# Side-chain changes in a minibinder against bacterial glutamyl-tRNA amidotransferase

A helical surface that mixes methionines and a phenylalanine with many charged side chains poses a twofold problem: a partner must cover the nonpolar groups while accommodating acids and bases that lie close together. Here that surface belongs to a bacterial glutamyl-tRNA amidotransferase, possibly a single domain of it, and the partner is a 76-residue minibinder.

Target sequence: MLKEQIIADLTAAMKARDELTLSTLRMLKAEIMKYEVSGADKVVTDEIVIDLVKKGIKQRREAAEGFEKGGNLTAKDKELAEITILEKYMPQQMGEDQVKAIVQEVVTEMNATTADFGKVMGAAMGKLKGRADGNVVSKVVKEVLT

Starting binder sequence: SLSEEIAEDLRALMEMYRRLKEAGLAAGARGNFREIAVALLRVMRRLGPSEPYEEVVRELRELDPRLAEEAIREAQ

The predicted pose of the binder on its target:
């Protein structure tokens, strides 16, 4: 799914002569290829691709900070532009009401109490699959358990 | 060709590593860069001898000779 979309977008960037998108997606493709060849059982899933995208974004945020400290604002802006390209592949974030529904389901399934905060957090984060900020989830878990 | 496509992928990776060196982040990025370079070079070697491989190896040596030697050795 996401791998195929990334390859299609890479092809489109070549045709459009969009060098920034092309270069950005070639790096993401290289990360995917590394994962695929790391072992016989390594099948790239959308969840793996999202993790690689997150790593690419983090790396670029760090580079942007380094360029800003060094006064190279043109390089900083290039890093930020590439982050915008990568964010296309991040899952749409859930609203707080949707997060609350998931957390309530987990609490009910576990018959959880306030003593189970960590267990509820772990299970909820697993069900949300990165579509909610951990701070939002923590807030909602506290609300539901209290 | 597939060799040419992978060479371009490696060039994009080399540019990112260069940018991280300029940003002062090379030490943190080196291990991941090396691992990806090894993976791509291994794929290229399995495709057989090629001009794209020789060219990108030369470019990698210009970028970081010690890292290049490590990656080329490990890719064998």
């Amino acid at each position: 799914m996401l791998k195929e979309q990334i390859i299609a977008d890479l092809t489109a960037a070549m045709k459009a002569r969009d060098e920034l998108t092309l270069s950005t997606l070639r790096m993401l493709k290289a990360e995917i290829m590394k994962y695929e060849v790391s072992g016989a059982d390594k099948v790239v899933t959308d969840e793996i691709v999202i993790d690689l995208v997150k790593k690419g974004i983090k790396q670029r945020r760090e580079a942007a900070e380094g360029f800003e400290k060094g006064g190279n604002l043109t390089a900083k802006d290039k890093e930020l532009a590439e982050i915008t390209i990568l964010e296309k592949y991040m899952p749409q974030q859930m609203g707080e009401d949707q997060v609350k529904a998931i957390v309530q389901e987990v609490v009910t399934e576990m018959n959880a109490t306030t003593a189970d905060f960590g267990k509820v957090m772990g299970a909820a984060m697993g069900k949300l699959k990165g579509r909610a900020d951990g701070n939002v989830v923590s807030k909602v878990v506290k609300e539901v358990l209290t | 060709s597939l060799s040419e496509e992978i060479a371009e992928d490696l060039r994009a990776l080399m540019e990112m590593y260069r940018r991280l060196k300029e940003a002062g982040l090379a030490a943190g990025a080196r291990g991941n860069f090396r691992e990806i370079a090894v993976a791509l070079l291994r794929v290229m070697r399995r495709l057989g001898p090629s001009e794209p491989y020789e060219e990108v190896v030369r470019e990698l040596r210009e970028l970081d000779p010690r890292l290049a030697e490590e990656a080329i050795r490990e890719a064998q």

All structures, and all effects on binding, are computed rather than measured. Each trial makes a change to the parent, the best design up to that point.

## 1. Leu40→Glu

With Leu40→Glu in binder helix 2, computed binding goes down sharply. Leucine rests against target Met33, whereas the variant cannot be placed reliably on the target. A charge is probably ill suited to this nonpolar contact.

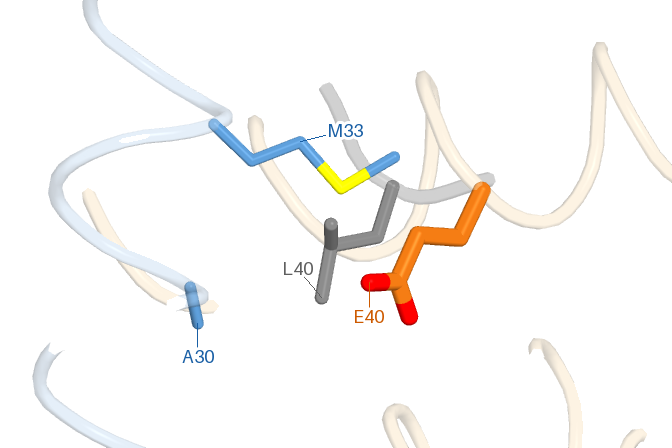
Binder Leu40→Glu, with the old side chain in gray, the new one in orange, and target Ala30 and Met33 in blue. Throughout, dashed lines are the polar contacts of just the one model drawn; a bond that most other predictions lack is treated as absent in the text.

## 2. Ile36→Trp

Ile36→Trp in helix 2 leaves computed binding about level, and the parent stays. Isoleucine touches target Ala30, Glu31 and Lys34; the larger indole keeps Lys34 and reaches Val37. Binder Asp9 and Leu13 pick up Ala30, but Asp9 loses its salt bridge to target Arg26, so gains and losses may cancel.

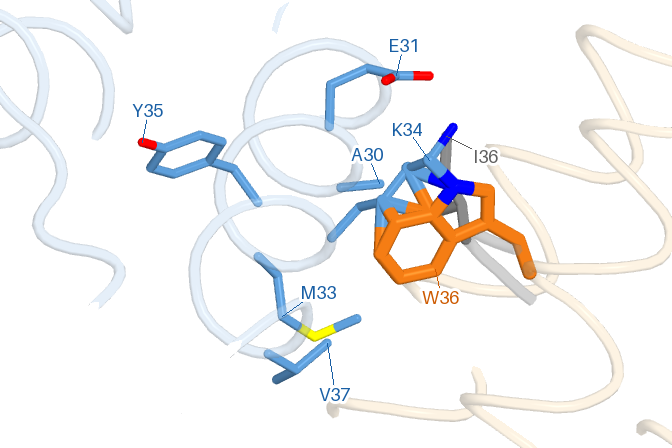
Binder Ile36→Trp among target Ala30, Glu31, Lys34 and Val37.

## 3. Glu8→Gln

Glu8→Gln in helix 1 is favored by the calculation and is carried forward. Acid and amide both lie against target Arg26, and elsewhere binder Met16 loses contact with target Gln59. These contacts do not explain why removing a negative charge beside an arginine helps.

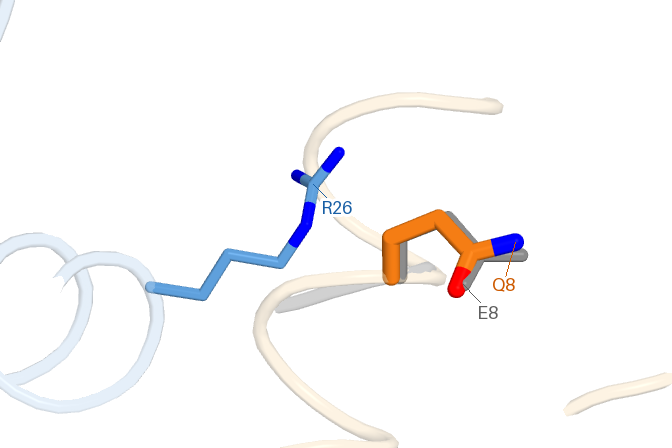
Binder Glu8→Gln beside target Arg26.

## 4. Ile36→Asn

Computed binding goes up with Ile36→Asn, and this variant becomes the parent. Asparagine still touches target Lys34 but exchanges packing against Ala30 and Glu31 for a hydrogen bond to Glu31. A small amide plausibly suits these charged neighbors better than isoleucine or tryptophan does.

Contacts along helix 1 also shift. Binder Asp9, Ala12 and Leu13 gain target Ala30, Met27 and Glu31, respectively, while Gln8 eases away from Arg26 and Asp9 loses its salt bridge to that residue. The new hydrogen bond may therefore be only part of the cause.

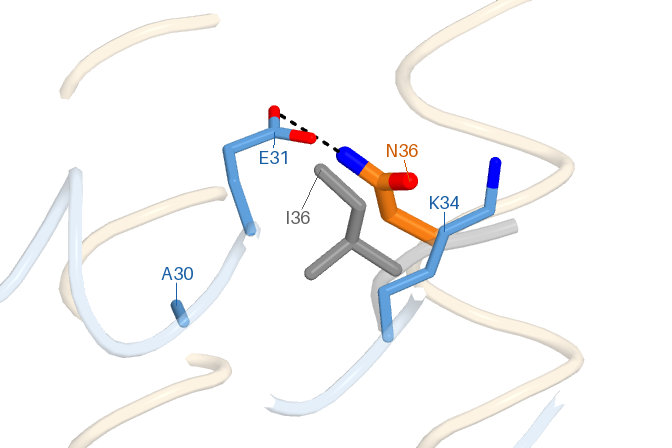
Binder Ile36→Asn with target Ala30, Glu31 and Lys34.

## 5. Arg19→Ala

Arg19→Ala in helix 1 is far inferior by the score. Arginine forms salt bridges with target Glu79 and Glu82, despite the nearby positive charges of Arg60 and Lys78. The alanine variant yields no dependable model of the complex, which suggests that these bridges anchor the binder.

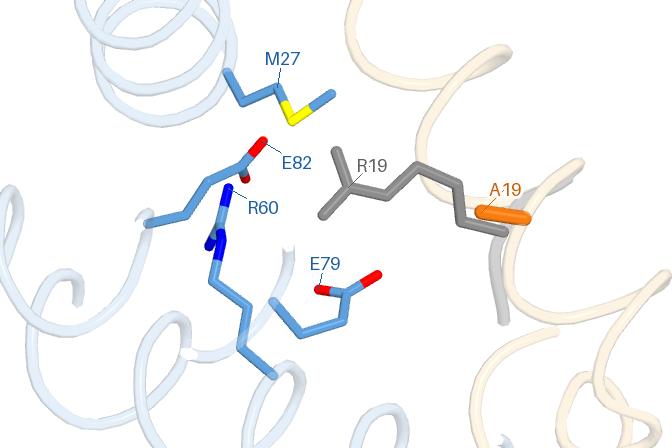
Binder Arg19→Ala, laid onto the parent's pose, with target Met27, Arg60, Glu79 and Glu82.

## 6. Arg19→Glu

The calculation strongly disfavors Arg19→Glu, so arginine stays. The variant's position on the target is again uncertain. A carboxylate could in principle pair with target Arg60 or Lys78, but the lost bridges and repulsion from Glu79 and Glu82 probably matter more.

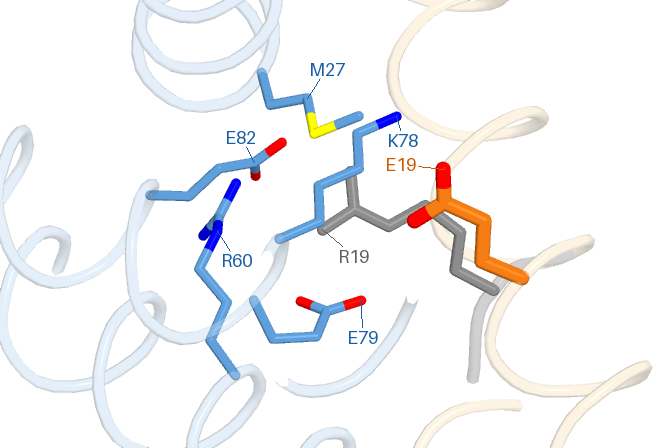
Binder Arg19→Glu, laid onto the parent's pose, with target Arg60, Lys78, Glu79 and Glu82.

## 7. Gln8→Glu

The reversal Gln8→Glu makes little difference to computed binding, and glutamine is retained. In this parent, which carries Asn36, either side chain only grazes target Arg26. The earlier preference for the amide thus seems to depend on the surrounding interface.

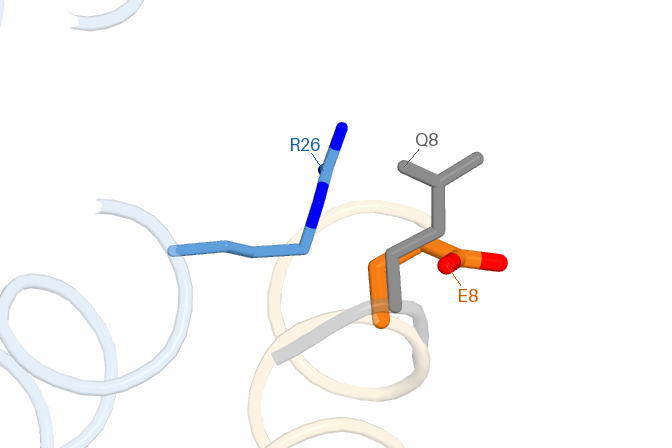
Binder Gln8→Glu near target Arg26.

## 8. Met16→Arg

Met16→Arg in helix 1 is far superior by the score and gives the new parent. Arginine preserves methionine's packing against target Met27 and Arg60 and adds a salt bridge to Glu79. Its hydrocarbon stem apparently stands in for methionine while its tip reaches the acid, outweighing any repulsion from Arg60.

Binder Gln8 and Asp9 also recover their contacts with target Arg26, and Leu13 meets Met27, while the helix 1 packing gained in trial 4 is lost.

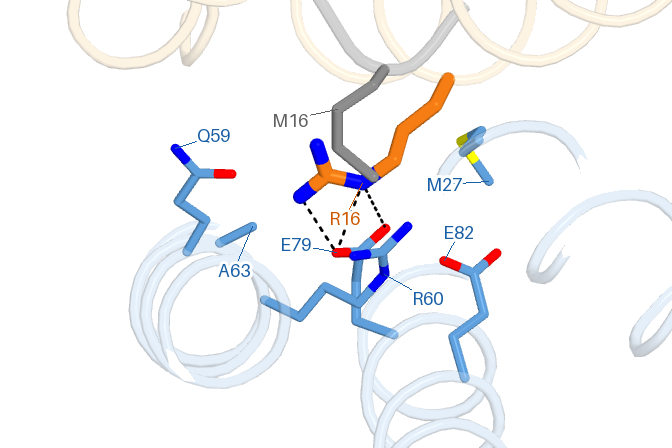
Binder Met16→Arg with target Met27, Arg60 and Glu79.

## 9. Arg16→His

Arg16→His is about equal by the score, so arginine remains. Histidine keeps target Met27, no longer meets Arg60, and replaces the salt bridge to Glu79 with a hydrogen bond. Position 16 appears to benefit from packing combined with a polar link to Glu79, without requiring a full charge.

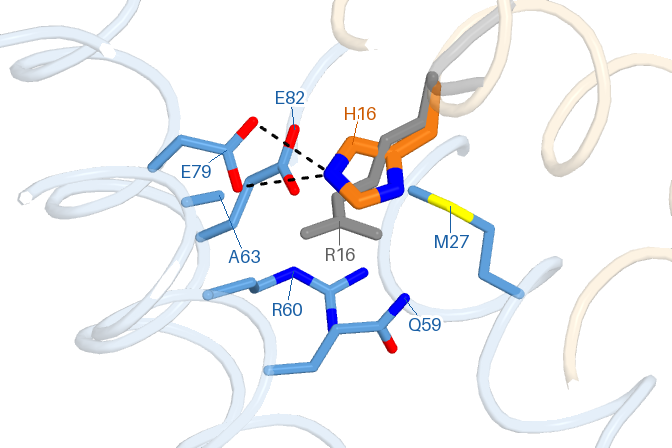
Binder Arg16→His with target Met27, Arg60 and Glu79.

## 10. Leu13→Trp

Computed binding holds steady with Leu13→Trp in helix 1, which is not adopted. Tryptophan keeps leucine's contacts with target Met27 and Ala30, reaches Glu31, and donates a hydrogen bond to the Met27 backbone. Binder Asn32 and Asn36 gain hydrogen bonds too, but lost packing against target Arg60 and Lys34 may offset these additions.

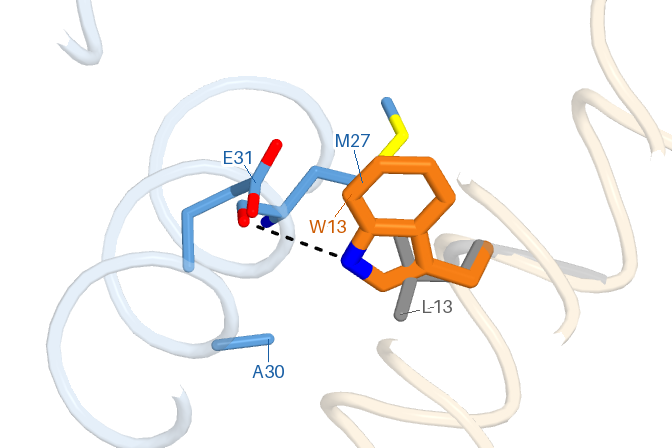
Binder Leu13→Trp against target Met27, Ala30 and Glu31.

## 11. Asp9→Asn

The calculation is largely indifferent to Asp9→Asn in helix 1, and the parent stands. Aspartate forms salt bridges with target Arg26 and Lys29, whereas asparagine simply rests against Arg26. These bridges may contribute little overall, as is common when water competes for charged groups.

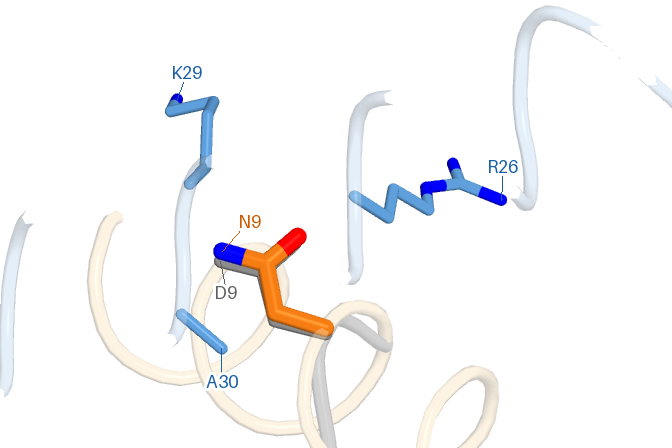
Binder Asp9→Asn with target Arg26, Lys29 and Ala30.

## 12. Asn32→Lys

Asn32→Lys in helix 2 roughly ties with the parent by the score and is set aside. Asparagine hydrogen-bonds to target Glu31, Lys34 and Lys55. Lysine instead makes a salt bridge to Glu31 and a hydrogen bond to Gln59, apparently an even exchange.

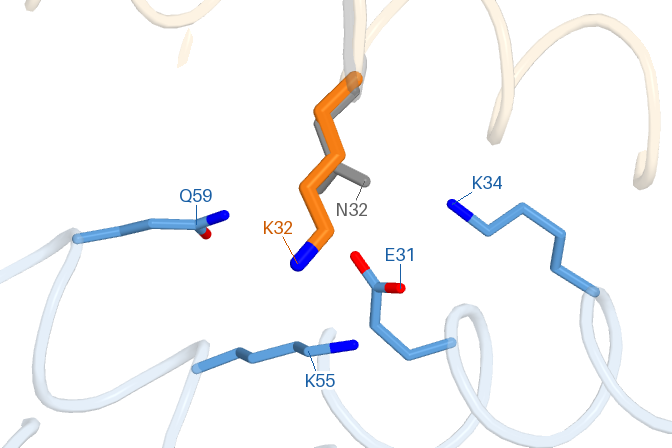
Binder Asn32→Lys among target Glu31, Lys34, Lys55 and Gln59.

## 13. Gln8→His

After Gln8→His, computed binding is essentially unchanged, and glutamine stays. The imidazole lies against target Arg26 as the amide does, so the two polar groups seem interchangeable here.

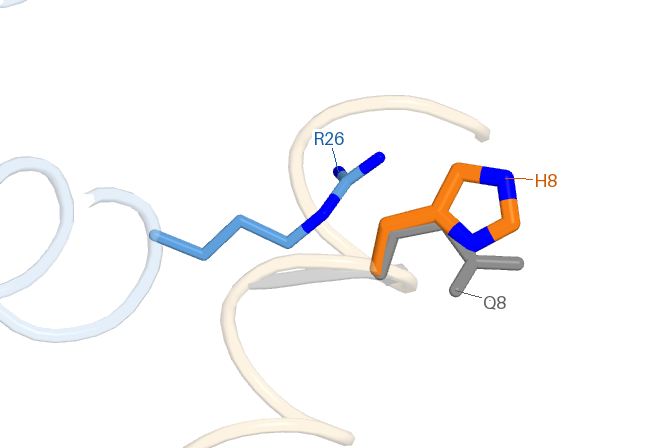
Binder Gln8→His beside target Arg26.

## 14. Asn32→Asp

Asn32→Asp is neither favored nor disfavored by the calculation, leaving the parent in place. Aspartate trades asparagine's hydrogen bonds for a salt bridge to target Lys55 and a hydrogen bond to Gln59. Its closeness to the like charge of Glu31 may cancel any benefit.

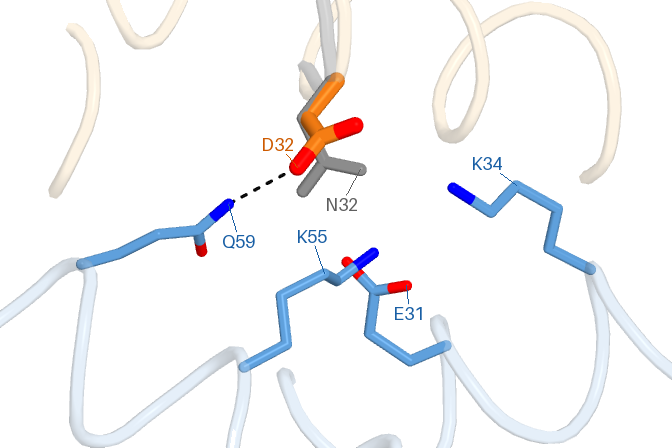
Binder Asn32→Asp among target Glu31, Lys34, Lys55 and Gln59.

## 15. Asp9→Glu

Asp9→Glu preserves computed binding without displacing the parent. The longer acid keeps the salt bridge to target Lys29 but touches Arg26 without pairing with its charge. As with asparagine at this position, the bridge to Arg26 appears dispensable.

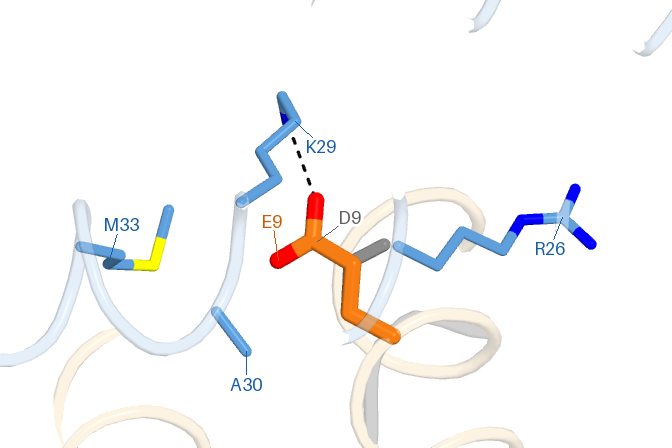
Binder Asp9→Glu with target Arg26, Lys29, Ala30 and Met33.

## 16. Asn32→Glu

By the score, Asn32→Glu is on a par with the parent and is not kept. In place of asparagine's hydrogen bonds, glutamate forms salt bridges to target Lys34 and Lys55 and a hydrogen bond to Gln59. It also approaches Glu31, and repulsion there may balance the attraction.

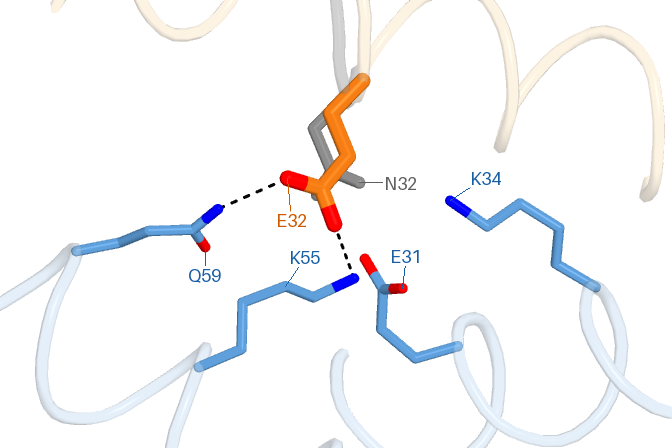
Binder Asn32→Glu among target Glu31, Lys34, Lys55 and Gln59.

## The resulting design and the target's preferences

The best design is the variant from trial 8, which carries Glu8→Gln, Met16→Arg and Ile36→Asn. It is far superior to the start by the score, and its interface is predicted with confidence.

Final binder sequence: SLSEEIAQDLRALMERYRRLKEAGLAAGARGNFRENAVALLRVMRRLGPSEPYEEVVRELRELDPRLAEEAIREAQ

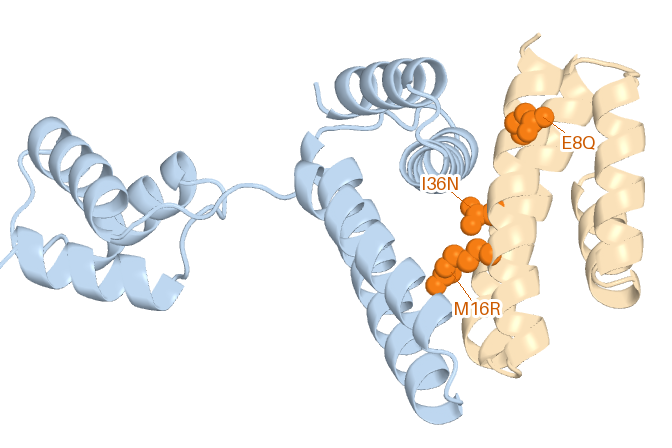
The final complex, with the target in pale blue, the binder in pale orange, and side chains that differ from the start as orange spheres.

The predictions favor a binder whose helix 1 engages the target's acidic pair, Glu79 and Glu82. They call for arginine at binder position 19, and at position 16 for a residue such as arginine or histidine that covers target Met27 while bonding to Glu79. On helix 2 they favor nonpolar Leu40 against target Met33, and a small amide at position 36 beside target Glu31 and Lys34. Binder Leu20, Ala23 and Leu25 cover target Phe67 in the model, although no trial tests them.

Binder positions 9 and 32 tolerate every polar replacement tried, and position 13 accepts leucine or tryptophan. Glutamine or histidine serves at position 8, where glutamate is inferior or equivalent depending on the parent. Extra salt bridges or bulk at these tolerant positions bring no clear predicted gain. The changes to avoid, by these calculations, are truncating Arg19, reversing its charge, and placing an acid at position 40.